# Design review: a minibinder for an Actinomycetes DUF190 domain-containing protein

Target sequence: MKLSGPARRLSIFIGESDQHHHEPLYHEIVRRARNAGLAGASVFRGIEGYGASSHIHTTRILSLSEDLPLVVIIVDTEAKIEAFLPQLDELIGEGLVIIDDVEVIKYVGRKPEPGSEPGPEGDDAAAHRRHRWGRS

Starting binder, 82 residues: GRFDVDVYPLDDNIVLVVITDEDGRTYTFEFPFEDPSNIEYESYEFYDEDGEYVLVIIIDGDYVIEIFLNKNGDTLILRSKR

Co-folded model of the target and the binder:
């Protein structure tokens, strides 16, 4: 477990079709976060109704877009998040970026494969055009 | 849904969360909880390039617990103030 206890969450709300130099913007954000040594970045699609009791009610602002909104969530120490902000500012001319304090209770991820780059898998997958939610 | 979420009080100050995926795998988490008799929670399912995730949002007084879990067992659990 690399990260535990007090941390900072960076939440980046962008459109799925946003681009940076002919690449999907979310891919570039994740790539830069990885290169900056941030603990991890997760991309979530279609977060309507998410988190009425958290900082998520701002996703309704992004639902005015025809594209499904994406949220890139990056969690790391305050120092690493603060050091990353200038790169993010360069990438995102307009968009919503939220920073808040969190406590990491658990963080378990798949081990990245050495020397491999994730392909642009799922660009044509039906999942990027819809999302589902369910209740238990 | 592709995930079943069950939330139980275990003790005066502990809550158990059991998440079961459609393959029958279970993921169990225990949390200290100020008032287990008044648990509020919601769950949402999402897609990304790595497959399906579930997000469980649990309210504990002034705090929110967020459990992000996918079918590969990748897990992120955060606690933040409302």
């Amino acid at each position: 477990m690399k990260l535990s206890g007090p941390a900072r969450r960076l939440s980046i709300f962008i459109g799925e079709s946003d681009q940076h130099h002919h690449e999907p913007l979310y891919h570039e954000i994740v790539r830069r976060a990885r290169n900056a040594g941030l603990a991890g970045a997760s991309v979530f699609r279609g977060i309507e109704g998410y988190g009425a009791s958290s900082h998520i009610h701002t996703t309704r602002i992004l639902s005015l877009s025809e594209d499904l909104p994406l949220v890139v969530i990056i969690v790391d120490t305050e120092a690493k998040i603060e050091a990353f902000l200038p790169q993010l500012d360069e990438l995102i001319g307009e968009g919503l970026v939220i920073i808040d304090d969190v406590e990491v209770i658990k963080y378990v991820g798949r081990k990245p494969e050495p020397g491999s780059e994730p392909g642009p898998e799922g660009d044509d997958a039906a999942a990027h055009r819809r999302h589902r939610w369910g209740r238990s | 849904g592709r995930f079943d979420v069950d939330v139980y009080p275990l003790d005066d100050n502990i809550v158990l969360v059991v998440i079961t995926d459609e393959d029958g795998r279970t993921y169990t988490f225990e949390f200290p909880f100020e008032d287990p008799s008044n648990i509020e929670y919601e769950s949402y399912e999402f897609y990304d390039e790595d497959g399906e995730y579930v997000l469980v949002i649990i309210i504990d007084g002034d705090y929110v617990i967020e459990i992000f879990l996918n079918k590969n067992g990748d897990t992120l659990i955060l606690r933040s103030k409302r």

The site lies on the target's β-sheet. Binder strand 7 pairs with target residues Glu103 to Val108 through backbone hydrogen bonds. Binder side chains also cover a hydrophobic surface that includes target Phe44, Ile73, Val75, Val102 and Val104, with the charged Arg9 alongside.

All structures and changes in binding described here are predicted, and none is measured. Each step mutates the parent sequence, meaning the best design so far.

## Strand 7 and the face of the sheet

Step 1. As long as Ser43Pro and Leu76His are included, the binder is predicted to underperform the parent sequence. Binder position 43, in strand 4, has no stable target contact either way, while His76 in strand 7 rests on target Tyr107 as leucine does. Proline may disturb its strand, or histidine may be too polar, but the effects cannot be separated. Neither is kept.

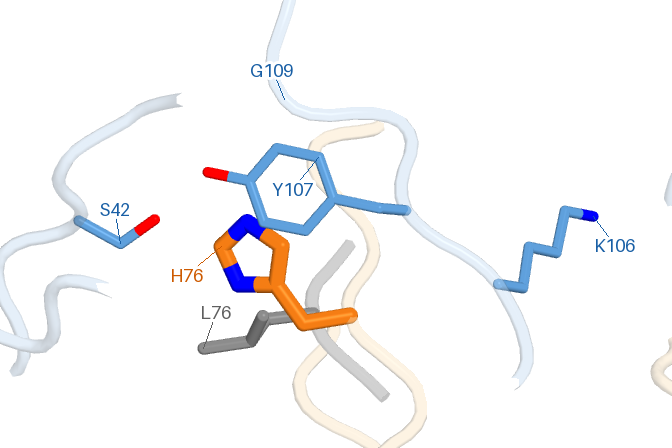
Leu76His near target Lys106 and Tyr107, with the old binder overlaid on the new pose, the old side chain gray, the new one orange and target residues blue. Throughout, dashed lines are the polar contacts of just the one model drawn; the text goes by what most predictions agree on, which may be fewer bonds.

Step 2. Predicted binding for the Ser80Lys variant is far weaker than for the parent sequence. Ser80, in strand 7, sits against target Val102, and with lysine the binder has no reliable placement. A long, positive side chain may fit poorly so close to target Arg9. Serine stays.

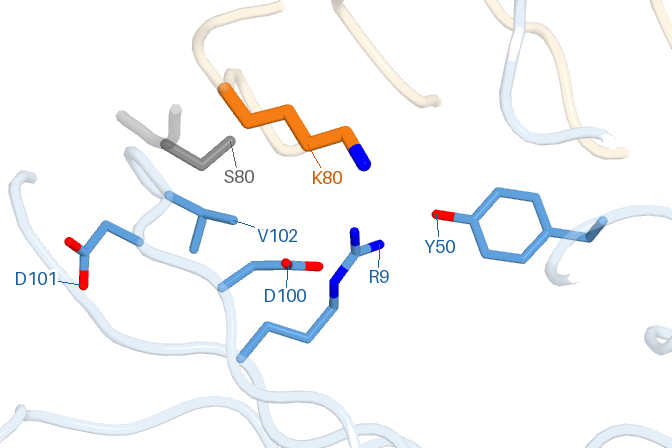
Ser80Lys with target Arg9, Asp100, Asp101 and Val102.

Step 3. In silico, Ile57Trp should lower affinity for the target. Ile57, in strand 5, makes no lasting contact, whereas tryptophan reaches target Ile56 and the binder shifts. Accommodating the large ring may cost more than the added contact returns, and the mutation is dropped.

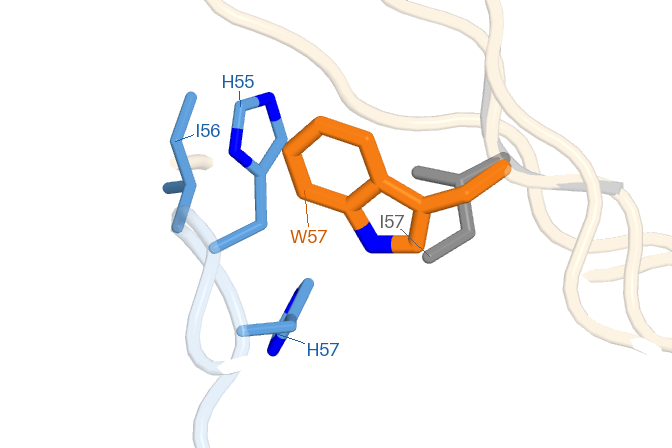
Ile57Trp near target His55, Ile56 and His57, with the old binder overlaid on the new pose.

Step 4. Engineered into the parent sequence, Glu66Ser and Ile77Met greatly loosen predicted binding, leaving no credible pose. Serine cannot reproduce the salt bridge from Glu66, in strand 6, to target Arg9. Ile77 both pairs with and lies against target Ile105 and Lys106, and flexible methionine may support that strand less well. Either could be responsible, and both are discarded.

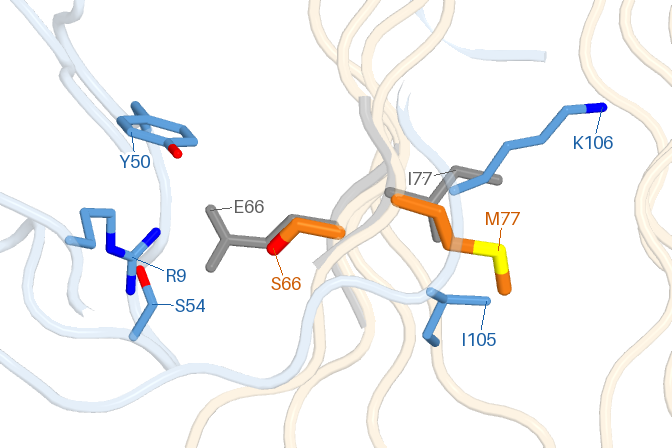
Glu66Ser and Ile77Met overlaid on the earlier pose, near target Arg9, Ile105 and Lys106.

## The margins of the site

Step 5. The binder receives Asp48Val, and the predicted outcome is essentially no change. Aspartate at this loop position grazes target Val43 and Arg45, and valine grazes only Arg45 in a shifted pose. Neither appears to contribute much, and the parent sequence stands.

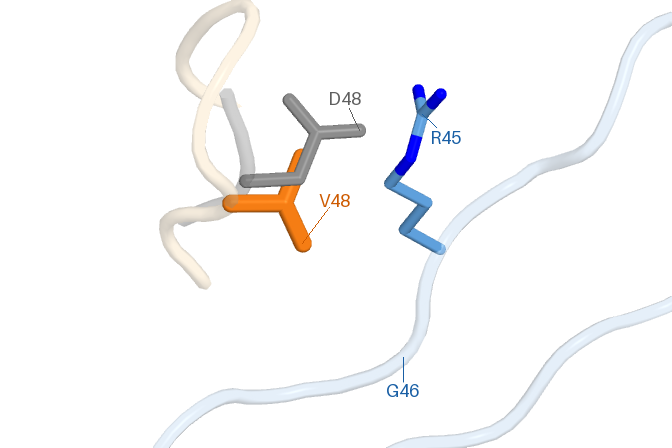
Asp48Val near target Arg45 and Gly46, with the old binder overlaid on the new pose.

Step 6. With Asp74Glu included, the binder is expected to outbind the parent sequence. Asp74, in strand 7, touches target Gly109 and hydrogen-bonds to the backbone of Arg110. Glutamate keeps both interactions as the pose adjusts, and adds packing and a salt bridge with Arg110. Its extra methylene probably brings the same charge within reach of the arginine. Asp74Glu is carried forward.

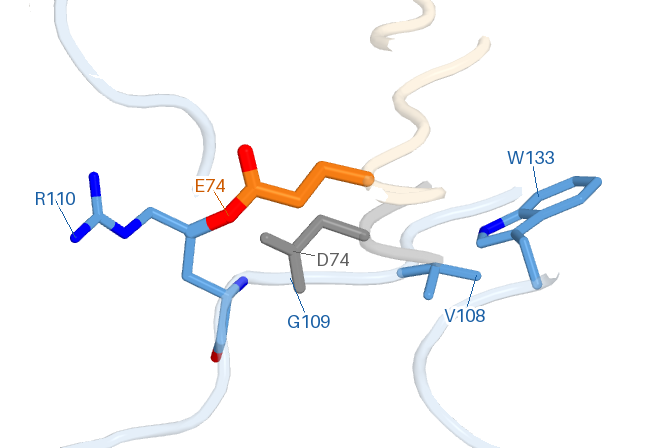
Asp74Glu with target Val108, Gly109, Arg110 and Trp133.

## The hydrophobic center

Step 7. Computed binding strength for the Phe68Arg variant is far lower than for the parent sequence. Phe68, in strand 6, lies on target Phe44 and Ile73, and the variant finds no dependable pose. The likely cause is a charge placed on a nonpolar patch that suits an aromatic ring. Phe68 stays.

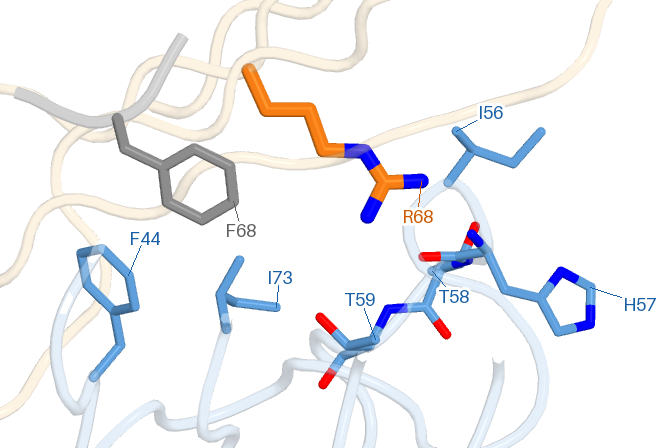
Phe68Arg overlaid on the earlier pose, near target Phe44 and Ile73.

Step 8. In silico, Glu66Phe with Phe68Leu should sharply lower affinity, and no convincing complex forms. The pair removes the salt bridge to target Arg9 and shrinks the side chain covering target Phe44 and Ile73. Neither loss is isolated, but hydrophobicity alone seems insufficient here. Both mutations are dropped.

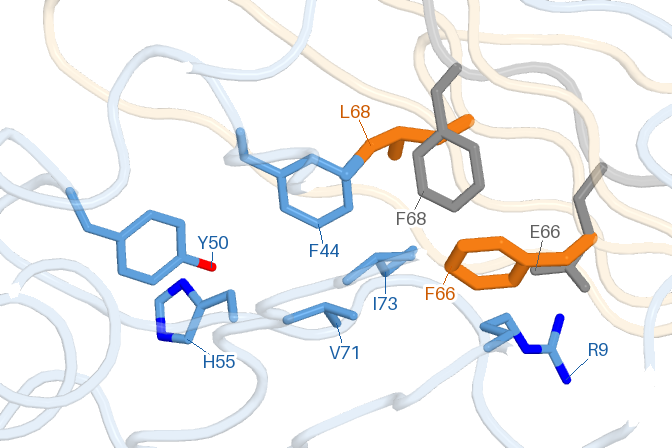
Glu66Phe and Phe68Leu with target Arg9, Phe44, Tyr50 and Ile73.

Step 9. Built into the parent sequence, Phe46Trp, Val64Phe and Leu78Phe severely weaken modelled binding and leave the pose uncertain. Beforehand, binder Phe46 contacts target Phe44 and Ile47, binder Val64 has no steady partner, and binder Leu78 nestles among target Arg9, Val75, Val102 and Val104. Every replacement is larger, so crowding at the interface or within the binder is plausible. None is kept.

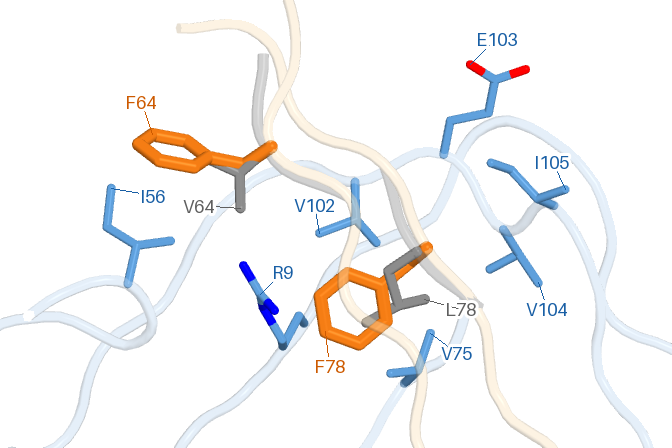
Leu78Phe and Val64Phe overlaid on the earlier pose, near target Arg9, Ile56, Val75, Val102 and Val104.

Step 10. The binder receives Tyr53Gln and Leu78Ile, and the predicted outcome is an improvement. Gln53, in strand 5, keeps tyrosine's contact with target Phe44 and adds a hydrogen bond to target Ser42. Ile78 leaves target Arg9 but still meets the valines, and its β-branched shape generally suits a strand. As the binder shifts, its Phe46 moves from target Ile47 to Val43 and Arg45, its Tyr44 takes over Ile47, and its Leu55 leaves target Tyr50. Either mutation could supply the gain, and both are carried forward.

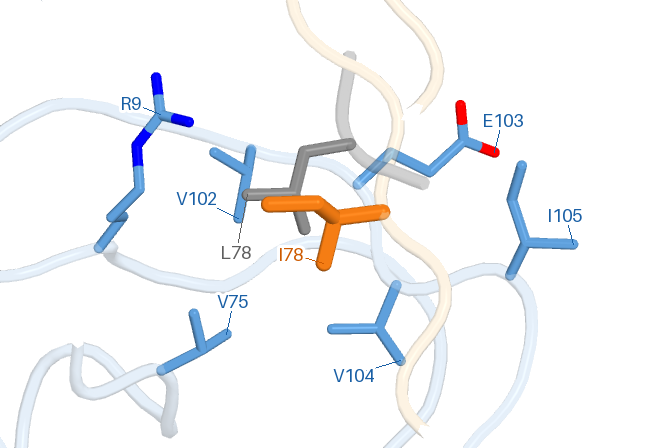
Leu78Ile with target Arg9, Val75, Val102 and Val104.

## Strand 4, its loop and the paired strand

Step 11. With Asp48Tyr and Thr75Val included, the binder is predicted to track the parent sequence closely. Unlike aspartate, Tyr48 engages target Tyr26, Val30 and Val43 and hydrogen-bonds to Arg34. Binder Val75 preserves threonine's backbone pairing and packing with target Val108. The shifted pose loses the bond from Gln53 to target Ser42, perhaps offsetting the gains. The pair is not adopted.

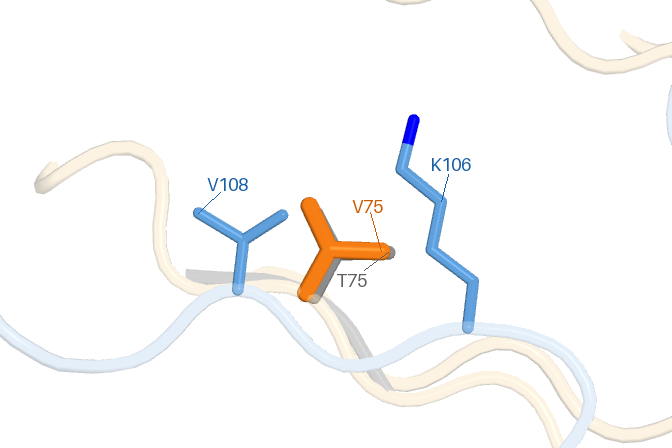
Thr75Val with target Lys106 and Val108.

Step 12. Predicted binding for the variant with Phe46Asn and Ile77Thr is much weaker than for the parent sequence, with no trustworthy pose. Binder Phe46 covers target Tyr26, Val43, Phe44 and Arg45, and binder Ile77 covers target Ile105 and Lys106. Smaller polar residues probably sacrifice packing, though which position matters is unresolved. Both mutations are discarded.

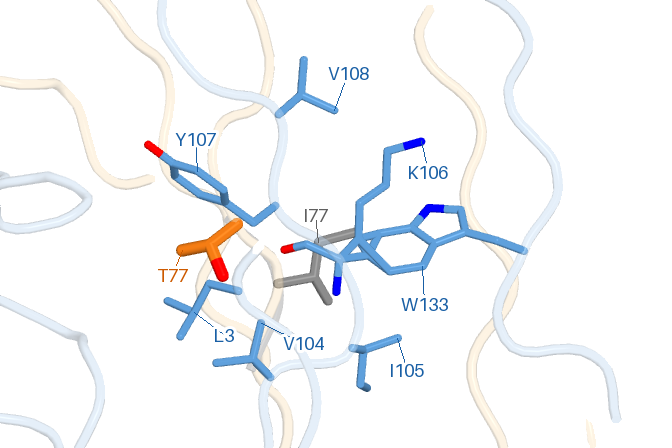
Ile77Thr overlaid on the earlier pose, near target Ile105, Lys106 and Trp133.

Step 13. In silico, Phe46Ser, Tyr47Asp and Asp48Tyr together should raise affinity. Ser46 gives up the ring's broad packing but touches target Phe44 and hydrogen-bonds to the backbone of Val43. Binder position 47 remains without a stable contact. Tyr48, replacing an unengaged aspartate, lies against target Glu16, Tyr26, Val43 and Leu70 and hydrogen-bonds to Glu16 and Arg45.

The pose shifts, and binder Glu30 and Phe31 gain contact with target Trp133. Target Phe44 exchanges binder Gln53 for Tyr44, and binder Leu76 leaves target Tyr107. Since Asp48Tyr brings no net gain in step 11, the small serine may be making room for a better tyrosine position, although no variant isolates this. All three are carried forward.

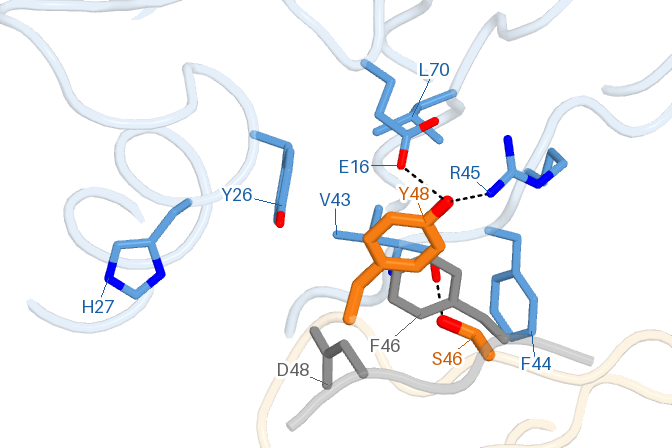
Phe46Ser and Asp48Tyr with target Glu16, Tyr26, Val43, Phe44, Arg45 and Leu70.

## Strand 3 and the target's C-terminal region

Step 14. Engineered into the parent sequence, Glu34Lys preserves predicted binding. Neither residue at this loop position holds a target contact. Elsewhere, binder Glu30 stops packing against target Arg132 and binder Asp50 loses its salt bridge to target Arg110, at no evident cost. Glu34 stays.

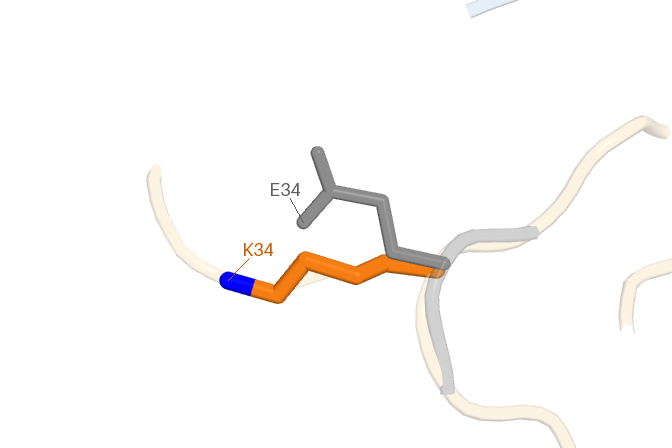
Glu34Lys, with no target residue near enough to be drawn.

Step 15. The binder receives Phe29Tyr, and predicted binding is about unchanged. Phe29, in strand 3, rests on target Trp133, while tyrosine only brushes target Lys106 in a shifted pose. Binder Glu30 also loses its interactions with target Arg132 and Trp133. The contacts do not explain why this costs so little, and the mutation is not kept.

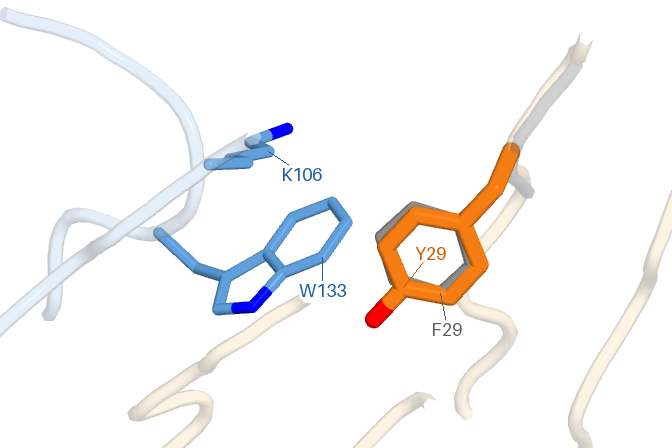
Phe29Tyr near target Lys106 and Trp133, with the old binder overlaid on the new pose.

Step 16. As long as Phe29Tyr and Thr75Val are both included, the binder is expected to roughly match the parent sequence. Tyr29 trades target Trp133 for Lys106, which binder Val75 also touches while staying paired with target Val108. Binder Leu76 regains target Tyr107, but binder Glu30 again loses target Arg132 and Trp133. These changes may cancel, and the parent sequence stands.

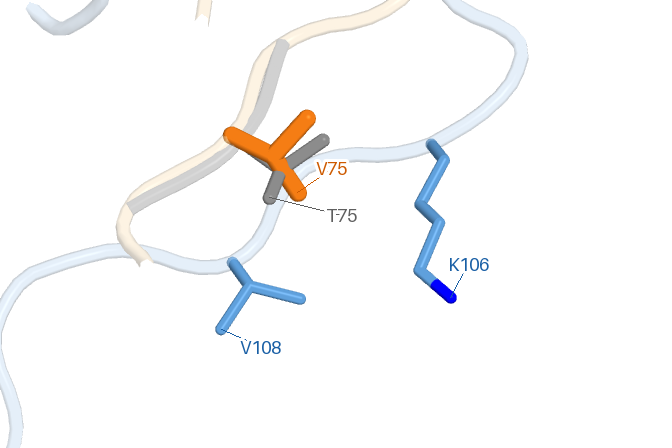
Thr75Val beside target Lys106 and Val108.

## What the target wants from a binder

The best design comes from step 13 and is predicted to bind far better than the start. It carries Phe46Ser, Tyr47Asp, Asp48Tyr, Tyr53Gln, Asp74Glu and Leu78Ile.

Final sequence: GRFDVDVYPLDDNIVLVVITDEDGRTYTFEFPFEDPSNIEYESYESDYEDGEQVLVIIIDGDYVIEIFLNKNGETLIIRSKR

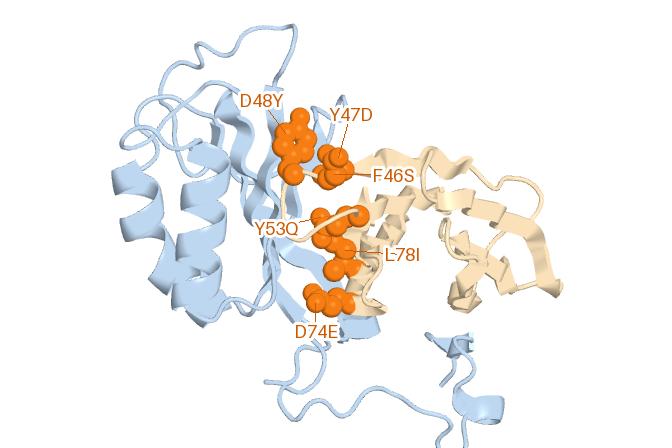
The final complex, with the target pale blue, the binder pale orange and side chains that differ from the start as orange spheres.

The predictions favor a binder strand paired with target Glu103 to Val108 through positions 75, 77 and 79. Isoleucine suits binder positions 77 and 78, while 75 appears to accept threonine or valine. They also favor keeping the aromatic Phe68 over target Phe44 and Ile73, and the acidic Glu66 against target Arg9, although positions 66 and 77 are only changed alongside others.

At the margins, glutamate is preferred to aspartate at binder position 74, the only gain traced to a single mutation. In the final model it still lies against target Gly109 and Arg110, though the salt bridge to Arg110 comes from binder Asp50. Binder Gln53 and Ser46 offer hydrogen bonds to target Ser42 and Val43, and binder Tyr48 offers both a ring and hydrogen bonds near target Glu16, Tyr26 and Arg45. These three are supported only in their tested combinations. Contacts with target Arg132 and Trp133 appear more dispensable.

The predictions disfavor arginine at binder position 68, lysine at 80, tryptophan at 57, and added bulk at 46, 64 and 78 together. New contacts alone do not ensure better predicted binding, so each needs weighing against what the rest of the interface gives up.